# Edits to a minibinder against a Herbaspirillum Cro/CI family regulator

A proline at the start of a helix marks the binding site on the target, a Cro/CI family transcriptional regulator from Herbaspirillum. The binder is a three-helix protein of 66 residues. All structures and outcomes here come from computational prediction rather than measurement.

Target: MTLIAYLNSLSAEKRSQLAVRCGTSFDYLRQIGYGNRACSPLIAVCLELESQGVVTRKMLFPDDWGKLWPELLEKRGDG

Starting binder: MSEVERLKRWLKTVDVEAFYKIYKEIMKRRLKAKGSSSEEEIEEYLREMEEDFEKFKELVRRYRES

Structure prediction before any mutation:
Amino acid sequence: MTLIAYLNSLSAEKRSQLAVRCGTSFDYLRQIGYGNRACSPLIAVCLELESQGVVTRKMLFPDDWGKLWPELLEKRGDG
Amino acid sequence: MSEVERLKRWLKTVDVEAFYKIYKEIMKRRLKAKGSSSEEEIEEYLREMEEDFEKFKELVRRYRES
């Protein structure tokens, strides 16, 4: 699911809660989803946590996630 | 292990200063690749990254306390 699709799925109450928890406005999150603003690591972490993994750090940093989070290149989970 | 569980583990273990250095270098490279950024635009972006870094440290601190 894209960031925009996730954001559009939220009720007005959930949109407000998400924005507050990410420390930004909902419109700023939409601008990230449209590609008009760069995502930050803070917002990416918040979005992944709040969406329970529907929106991910890999999705938000498609070119750089391996440099930022090299542990995601390895499949060594403790399961 | 889910990606969210990996994220939570990372939040408990990350060296925030080391992570920020990597993030800052990535963003500097992107600004230079634009080719249209003035020194003033670059400085403003660096200030925004410092504010983001402070908020990021706070997020990590809260997760470690909970």

The proline, target Pro41, initially meets binder Phe19, Tyr23 and Phe56. Binder helix 1 lies along target Val45, Leu49 and Trp69, helix 2 reaches Asp64 and Leu68, and helix 3 covers Leu42. Each variant edits the current lead and is compared with it.

## 1. Arg9Glu

Arg9Glu ranks level with the starting design and is not kept. Neither side chain at this helix 1 position contacts the target steadily, which probably explains why the charge reversal is tolerated.

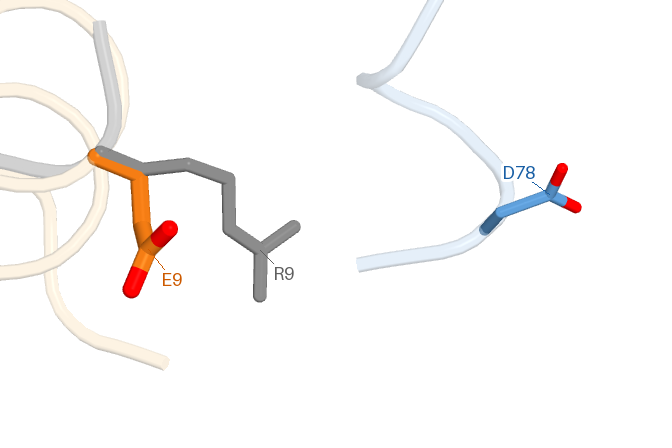
Arg9Glu near target Asp78, with the old side chain gray, the new one orange and target residues blue. Here and below, any dashes link polar atoms that lie close in one sampled model; a bond that most other predictions lack is treated as absent in the text.

## 2. Tyr23Gln + Leu59Gln

This pair is predicted to bind far worse. In helix 2, Gln23 still meets target Pro41, but in helix 3, Gln59 gives up the leucine's contact with target Leu42. Hydrogen bonds to target Ser40 and Arg57 also disappear. Polar amides plausibly suit this nonpolar patch poorly, though neither edit is tested alone.

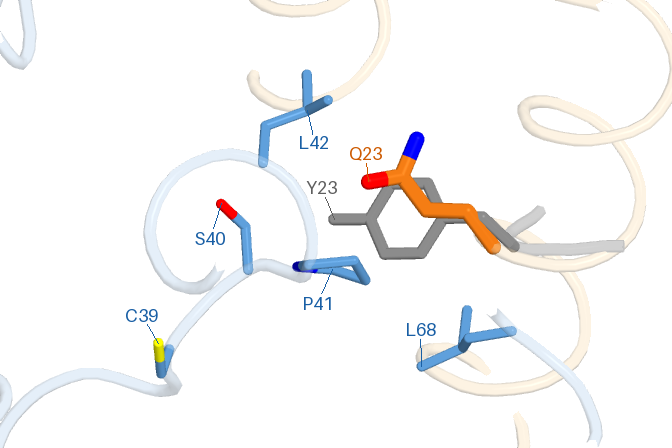
Tyr23Gln with target Pro41, Leu42 and Leu68.

## 3. Trp10Tyr + Glu65Ala

The variant ranks lower. Tyr10, in helix 1, stays against target Trp69 and Glu71 and adds a hydrogen bond to Trp69, while binder Glu3 loses its backbone bond to target Arg57. Binder position 65 has no steady contact either way, so the smaller ring is the likelier, though unproven, cause.

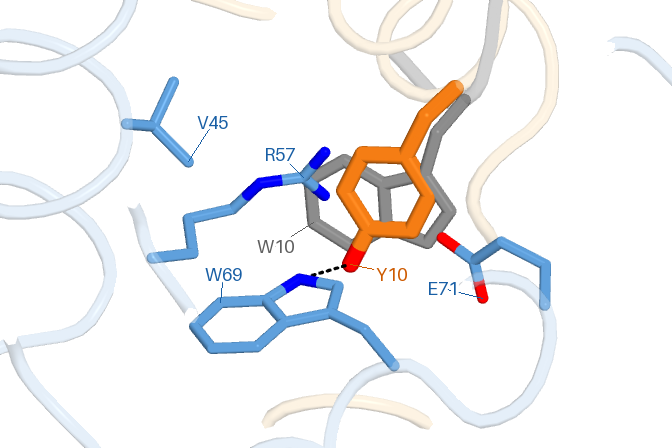
Trp10Tyr with target Trp69 and Glu71.

## 4. Lys34Arg

Lys34Arg is expected to leave affinity about the same and is set aside. It preserves the charge at a helix 2 position that has no lasting contact with the target.

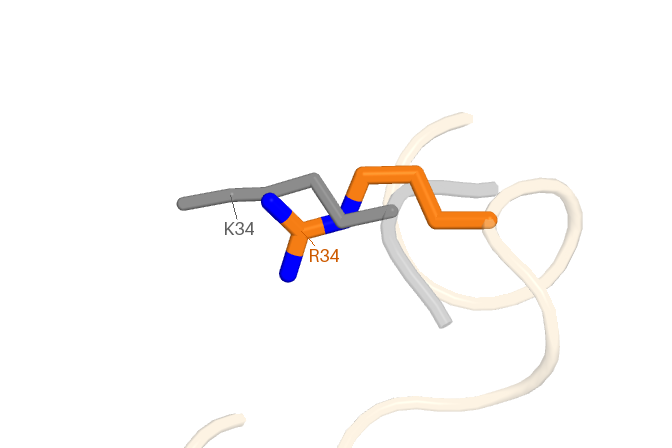
Lys34Arg, with no target residue near enough to draw.

## 5. Phe56Met

Phe56Met is predicted to bind better and becomes the current lead. Like the phenylalanine, this helix 3 methionine touches target Pro41, Leu42 and Val45. Binder Trp10 now reaches target Val45, Tyr20 reaches Pro41 and Tyr23 reaches Phe61, although binder Leu59 leaves target Leu42. The flexible side chain may let neighboring rings settle closer.

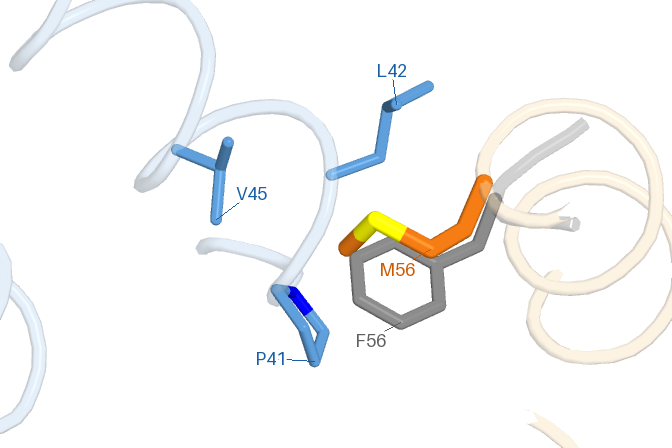
Phe56Met with target Pro41, Leu42 and Val45.

## 6. Tyr20Trp + Tyr63Met

These edits are expected to give a weaker binder. Tyr20 in helix 2 rests on target Pro41, and Tyr63 in helix 3 on target Leu49, but neither replacement holds a steady contact. Binder Trp10 and Met56 also part from target Val45. Either edit could be responsible.

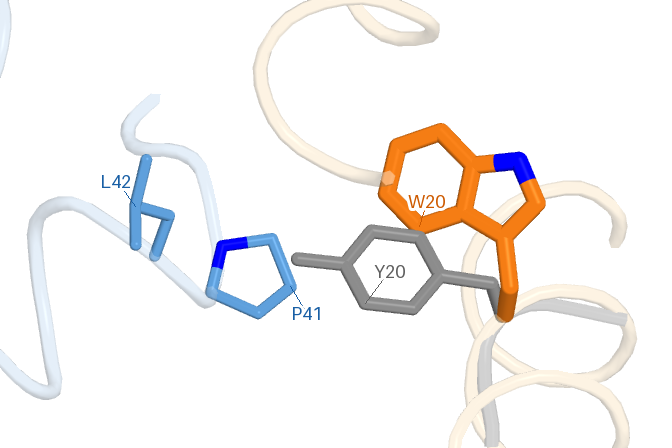
Tyr20Trp with target Pro41 and Leu42.

## 7. Trp10Met + Arg30Phe

This combination ranks far lower. Met10 retains target Trp69 and Glu71 but no longer reaches Val45. In helix 2, Phe30 trades the arginine's salt bridges to target Asp63 and Asp64 for a contact with Ala38. Both the reduced nonpolar coverage and the lost charge pairing may contribute.

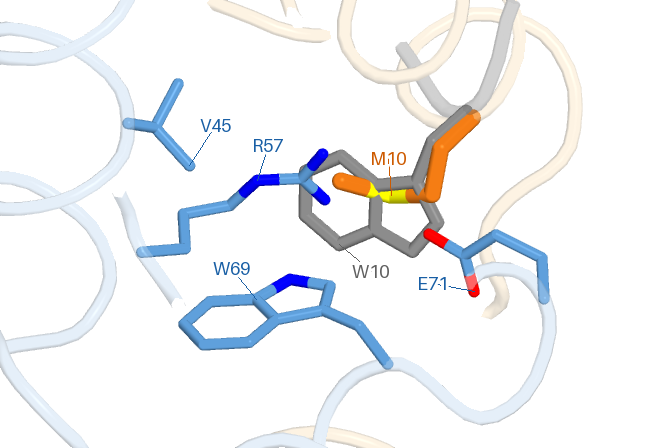
Trp10Met with target Val45, Trp69 and Glu71.

## 8. Lys55Leu

Predicted binding is essentially unchanged by Lys55Leu, which is not adopted. The leucine, in helix 3, keeps the contact with target Leu42 but cannot form the lysine's hydrogen bond to the backbone of target Gly23. That bond appears dispensable.

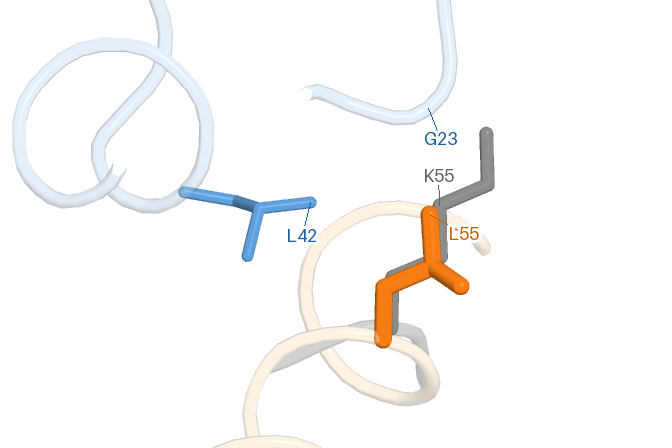
Lys55Leu with target Gly23 and Leu42.

## 9. Glu3His + Lys8Arg

This helix 1 pair ranks alongside the current lead and does not replace it. His3 preserves the backbone hydrogen bond to target Arg57 and touches target Lys58 without the former salt bridge. Arg8 only grazes target Leu49, where the lysine rested. Together, these changes seem to matter little.

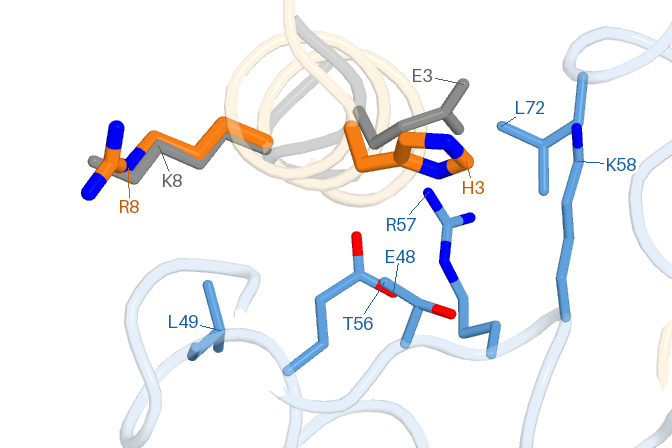
Glu3His + Lys8Arg with target Leu49, Arg57 and Lys58.

## 10. Arg30Lys + Tyr45Glu

The pair is expected to enhance affinity and is carried forward as the current lead. Lys30 keeps the salt bridge to target Asp64 but not the one to Asp63. In helix 3, Tyr45 only brushes target Ala38, and Glu45 makes no steady contact. The contacts do not explain the gain, and neither edit can be credited alone.

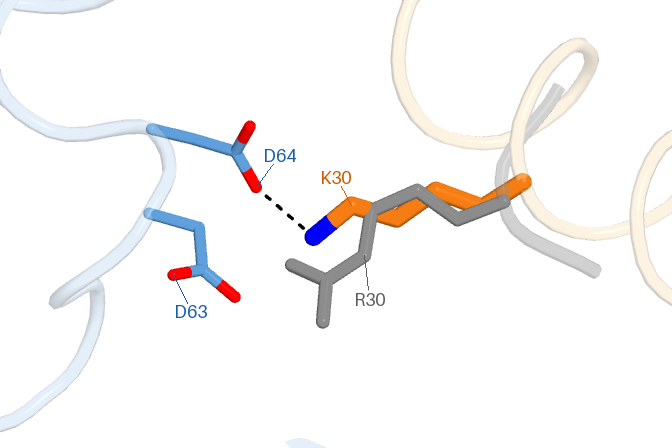
Arg30Lys with target Asp63 and Asp64.

## 11. Phe19Leu

Phe19Leu is predicted to bind worse. The phenylalanine in helix 2 spans target Pro41, Leu68 and Trp69, whereas leucine reaches only Leu68. Although new hydrogen bonds form elsewhere, the smaller side chain seems unable to fill this hydrophobic space.

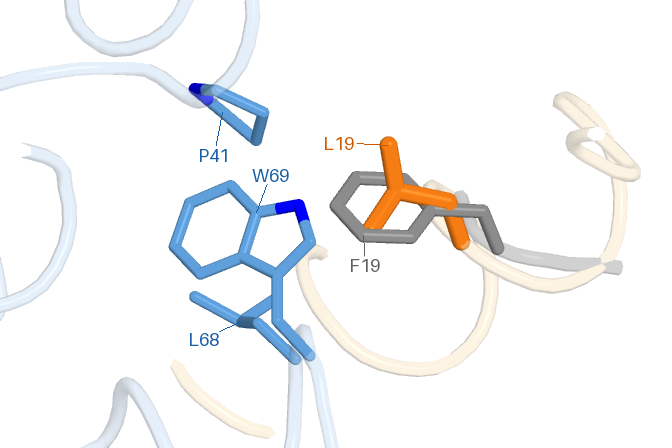
Phe19Leu with target Pro41, Leu68 and Trp69.

## 12. Phe19Pro

Phe19Pro is expected to be a much weaker binder. Proline loses target Pro41 and Trp69 and scarcely reaches Leu68. As with leucine, the missing ring is a likely cause, and proline, lacking a backbone amide hydrogen, may also disturb helix 2.

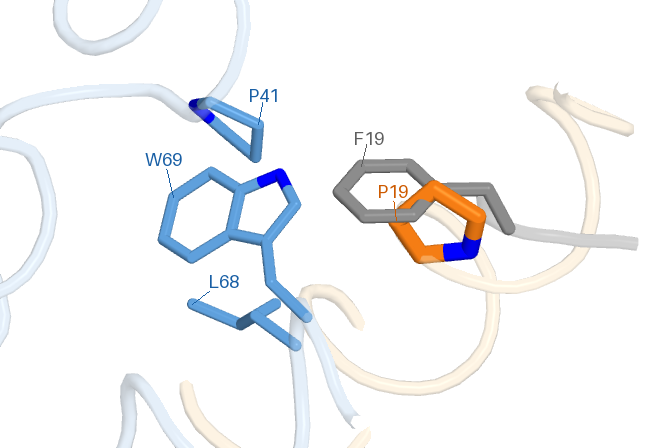
Phe19Pro with target Pro41, Leu68 and Trp69.

## 13. Lys55Arg

Lys55Arg ranks about the same, so lysine stays. Arginine reproduces both the hydrogen bond to the target's Gly23 backbone and the contact with target Leu42. Lysine, leucine and arginine all offer Leu42 an aliphatic surface, which may be all this position needs.

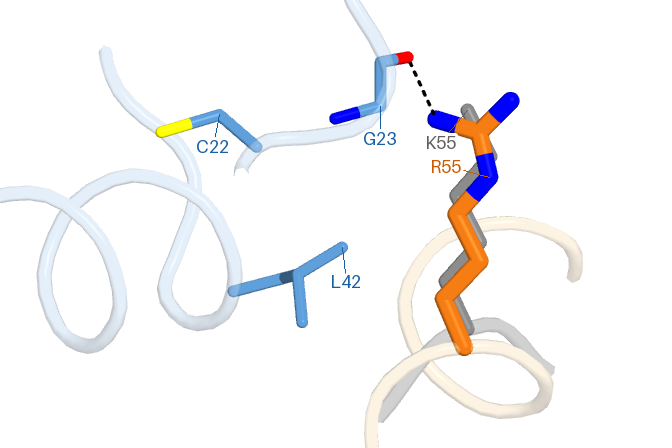
Lys55Arg with target Gly23 and Leu42.

## 14. Arg6Asp

Arg6Asp is expected to reduce affinity. The arginine in helix 1 lies against target Leu72, while aspartate instead forms a salt bridge with target Lys75. The new ion pair apparently fails to compensate for the long side chain's nonpolar contact.

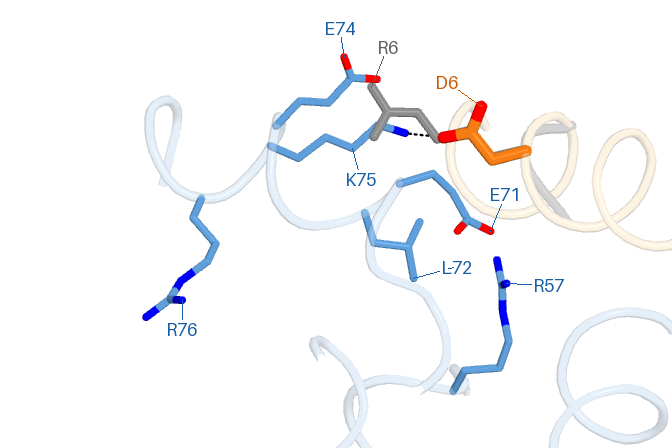
Arg6Asp with target Leu72 and Lys75.

## 15. Leu7Val + Tyr23Phe

This variant is predicted to bind worse. Val7, in helix 1, keeps target Glu48, Leu49 and Arg57 but falls short of Val45, which binder Met56 also loses. Phe23 retains the tyrosine's contacts with target Pro41, Phe61 and Leu68. This points to the shorter valine, although the missing hydroxyl could also matter.

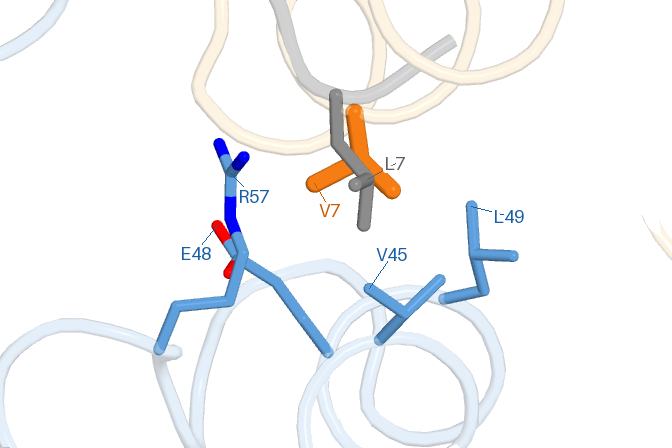
Leu7Val with target Val45, Glu48, Leu49 and Arg57.

## 16. Tyr20Ile

Tyr20Ile ranks far lower. Isoleucine does not maintain the contact with target Pro41. Binder Asp52 also loses target Leu42, including a hydrogen bond to its backbone, and binder Met56 loses target Val45. The larger tryptophan accompanies similar losses, suggesting that tyrosine's particular shape supports this region.

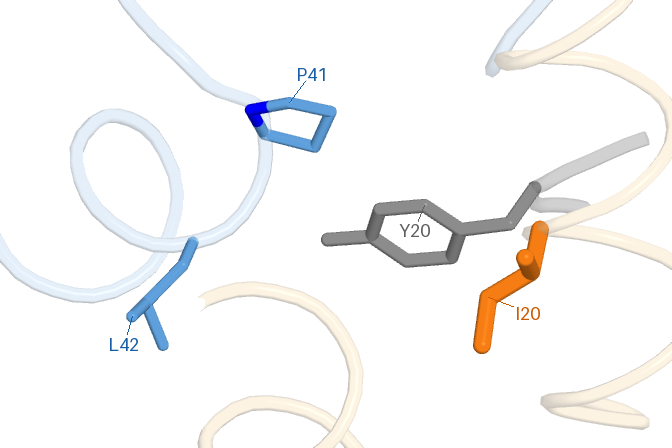
Tyr20Ile with target Pro41 and Leu42.

## The final design

The best design carries Arg30Lys + Tyr45Glu + Phe56Met. It is predicted to bind far better than the starting design, and its interface is modelled with confidence.

Final binder: MSEVERLKRWLKTVDVEAFYKIYKEIMKRKLKAKGSSSEEEIEEELREMEEDFEKMKELVRRYRES

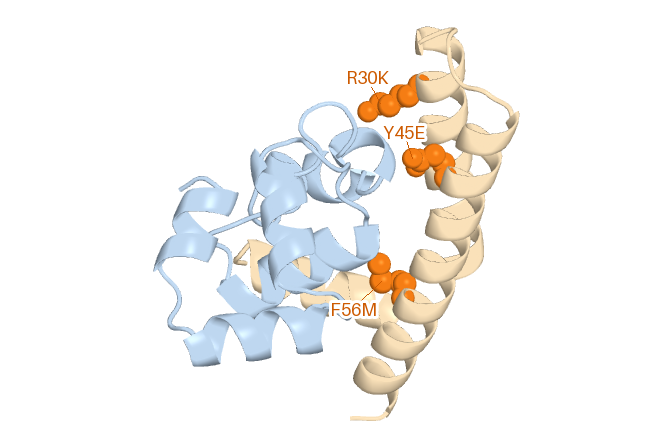
The final complex, with the target pale blue, the binder pale orange and side chains that differ from the start as orange spheres.

## What the target wants

The predictions favor close hydrophobic coverage of target Pro41, Leu42, Val45, Leu68 and Trp69. Single edits support binder Phe19 and Tyr20 as rings around the proline, a flexible Met56 beside them, and a long Arg6 against target Leu72. Paired edits suggest, less firmly, keeping binder Leu7 and Trp10 on target Val45, an aromatic residue at binder position 23, and a positive charge at binder position 30 facing target Asp64. Binder positions 9, 34 and 55 tolerate the replacements tried.

The predictions disfavor shrinking the central nonpolar side chains, placing proline at binder position 19, and probably introducing polar groups over target Pro41 and Leu42. In these models, an added hydrogen bond or salt bridge does not make up for lost hydrophobic contact.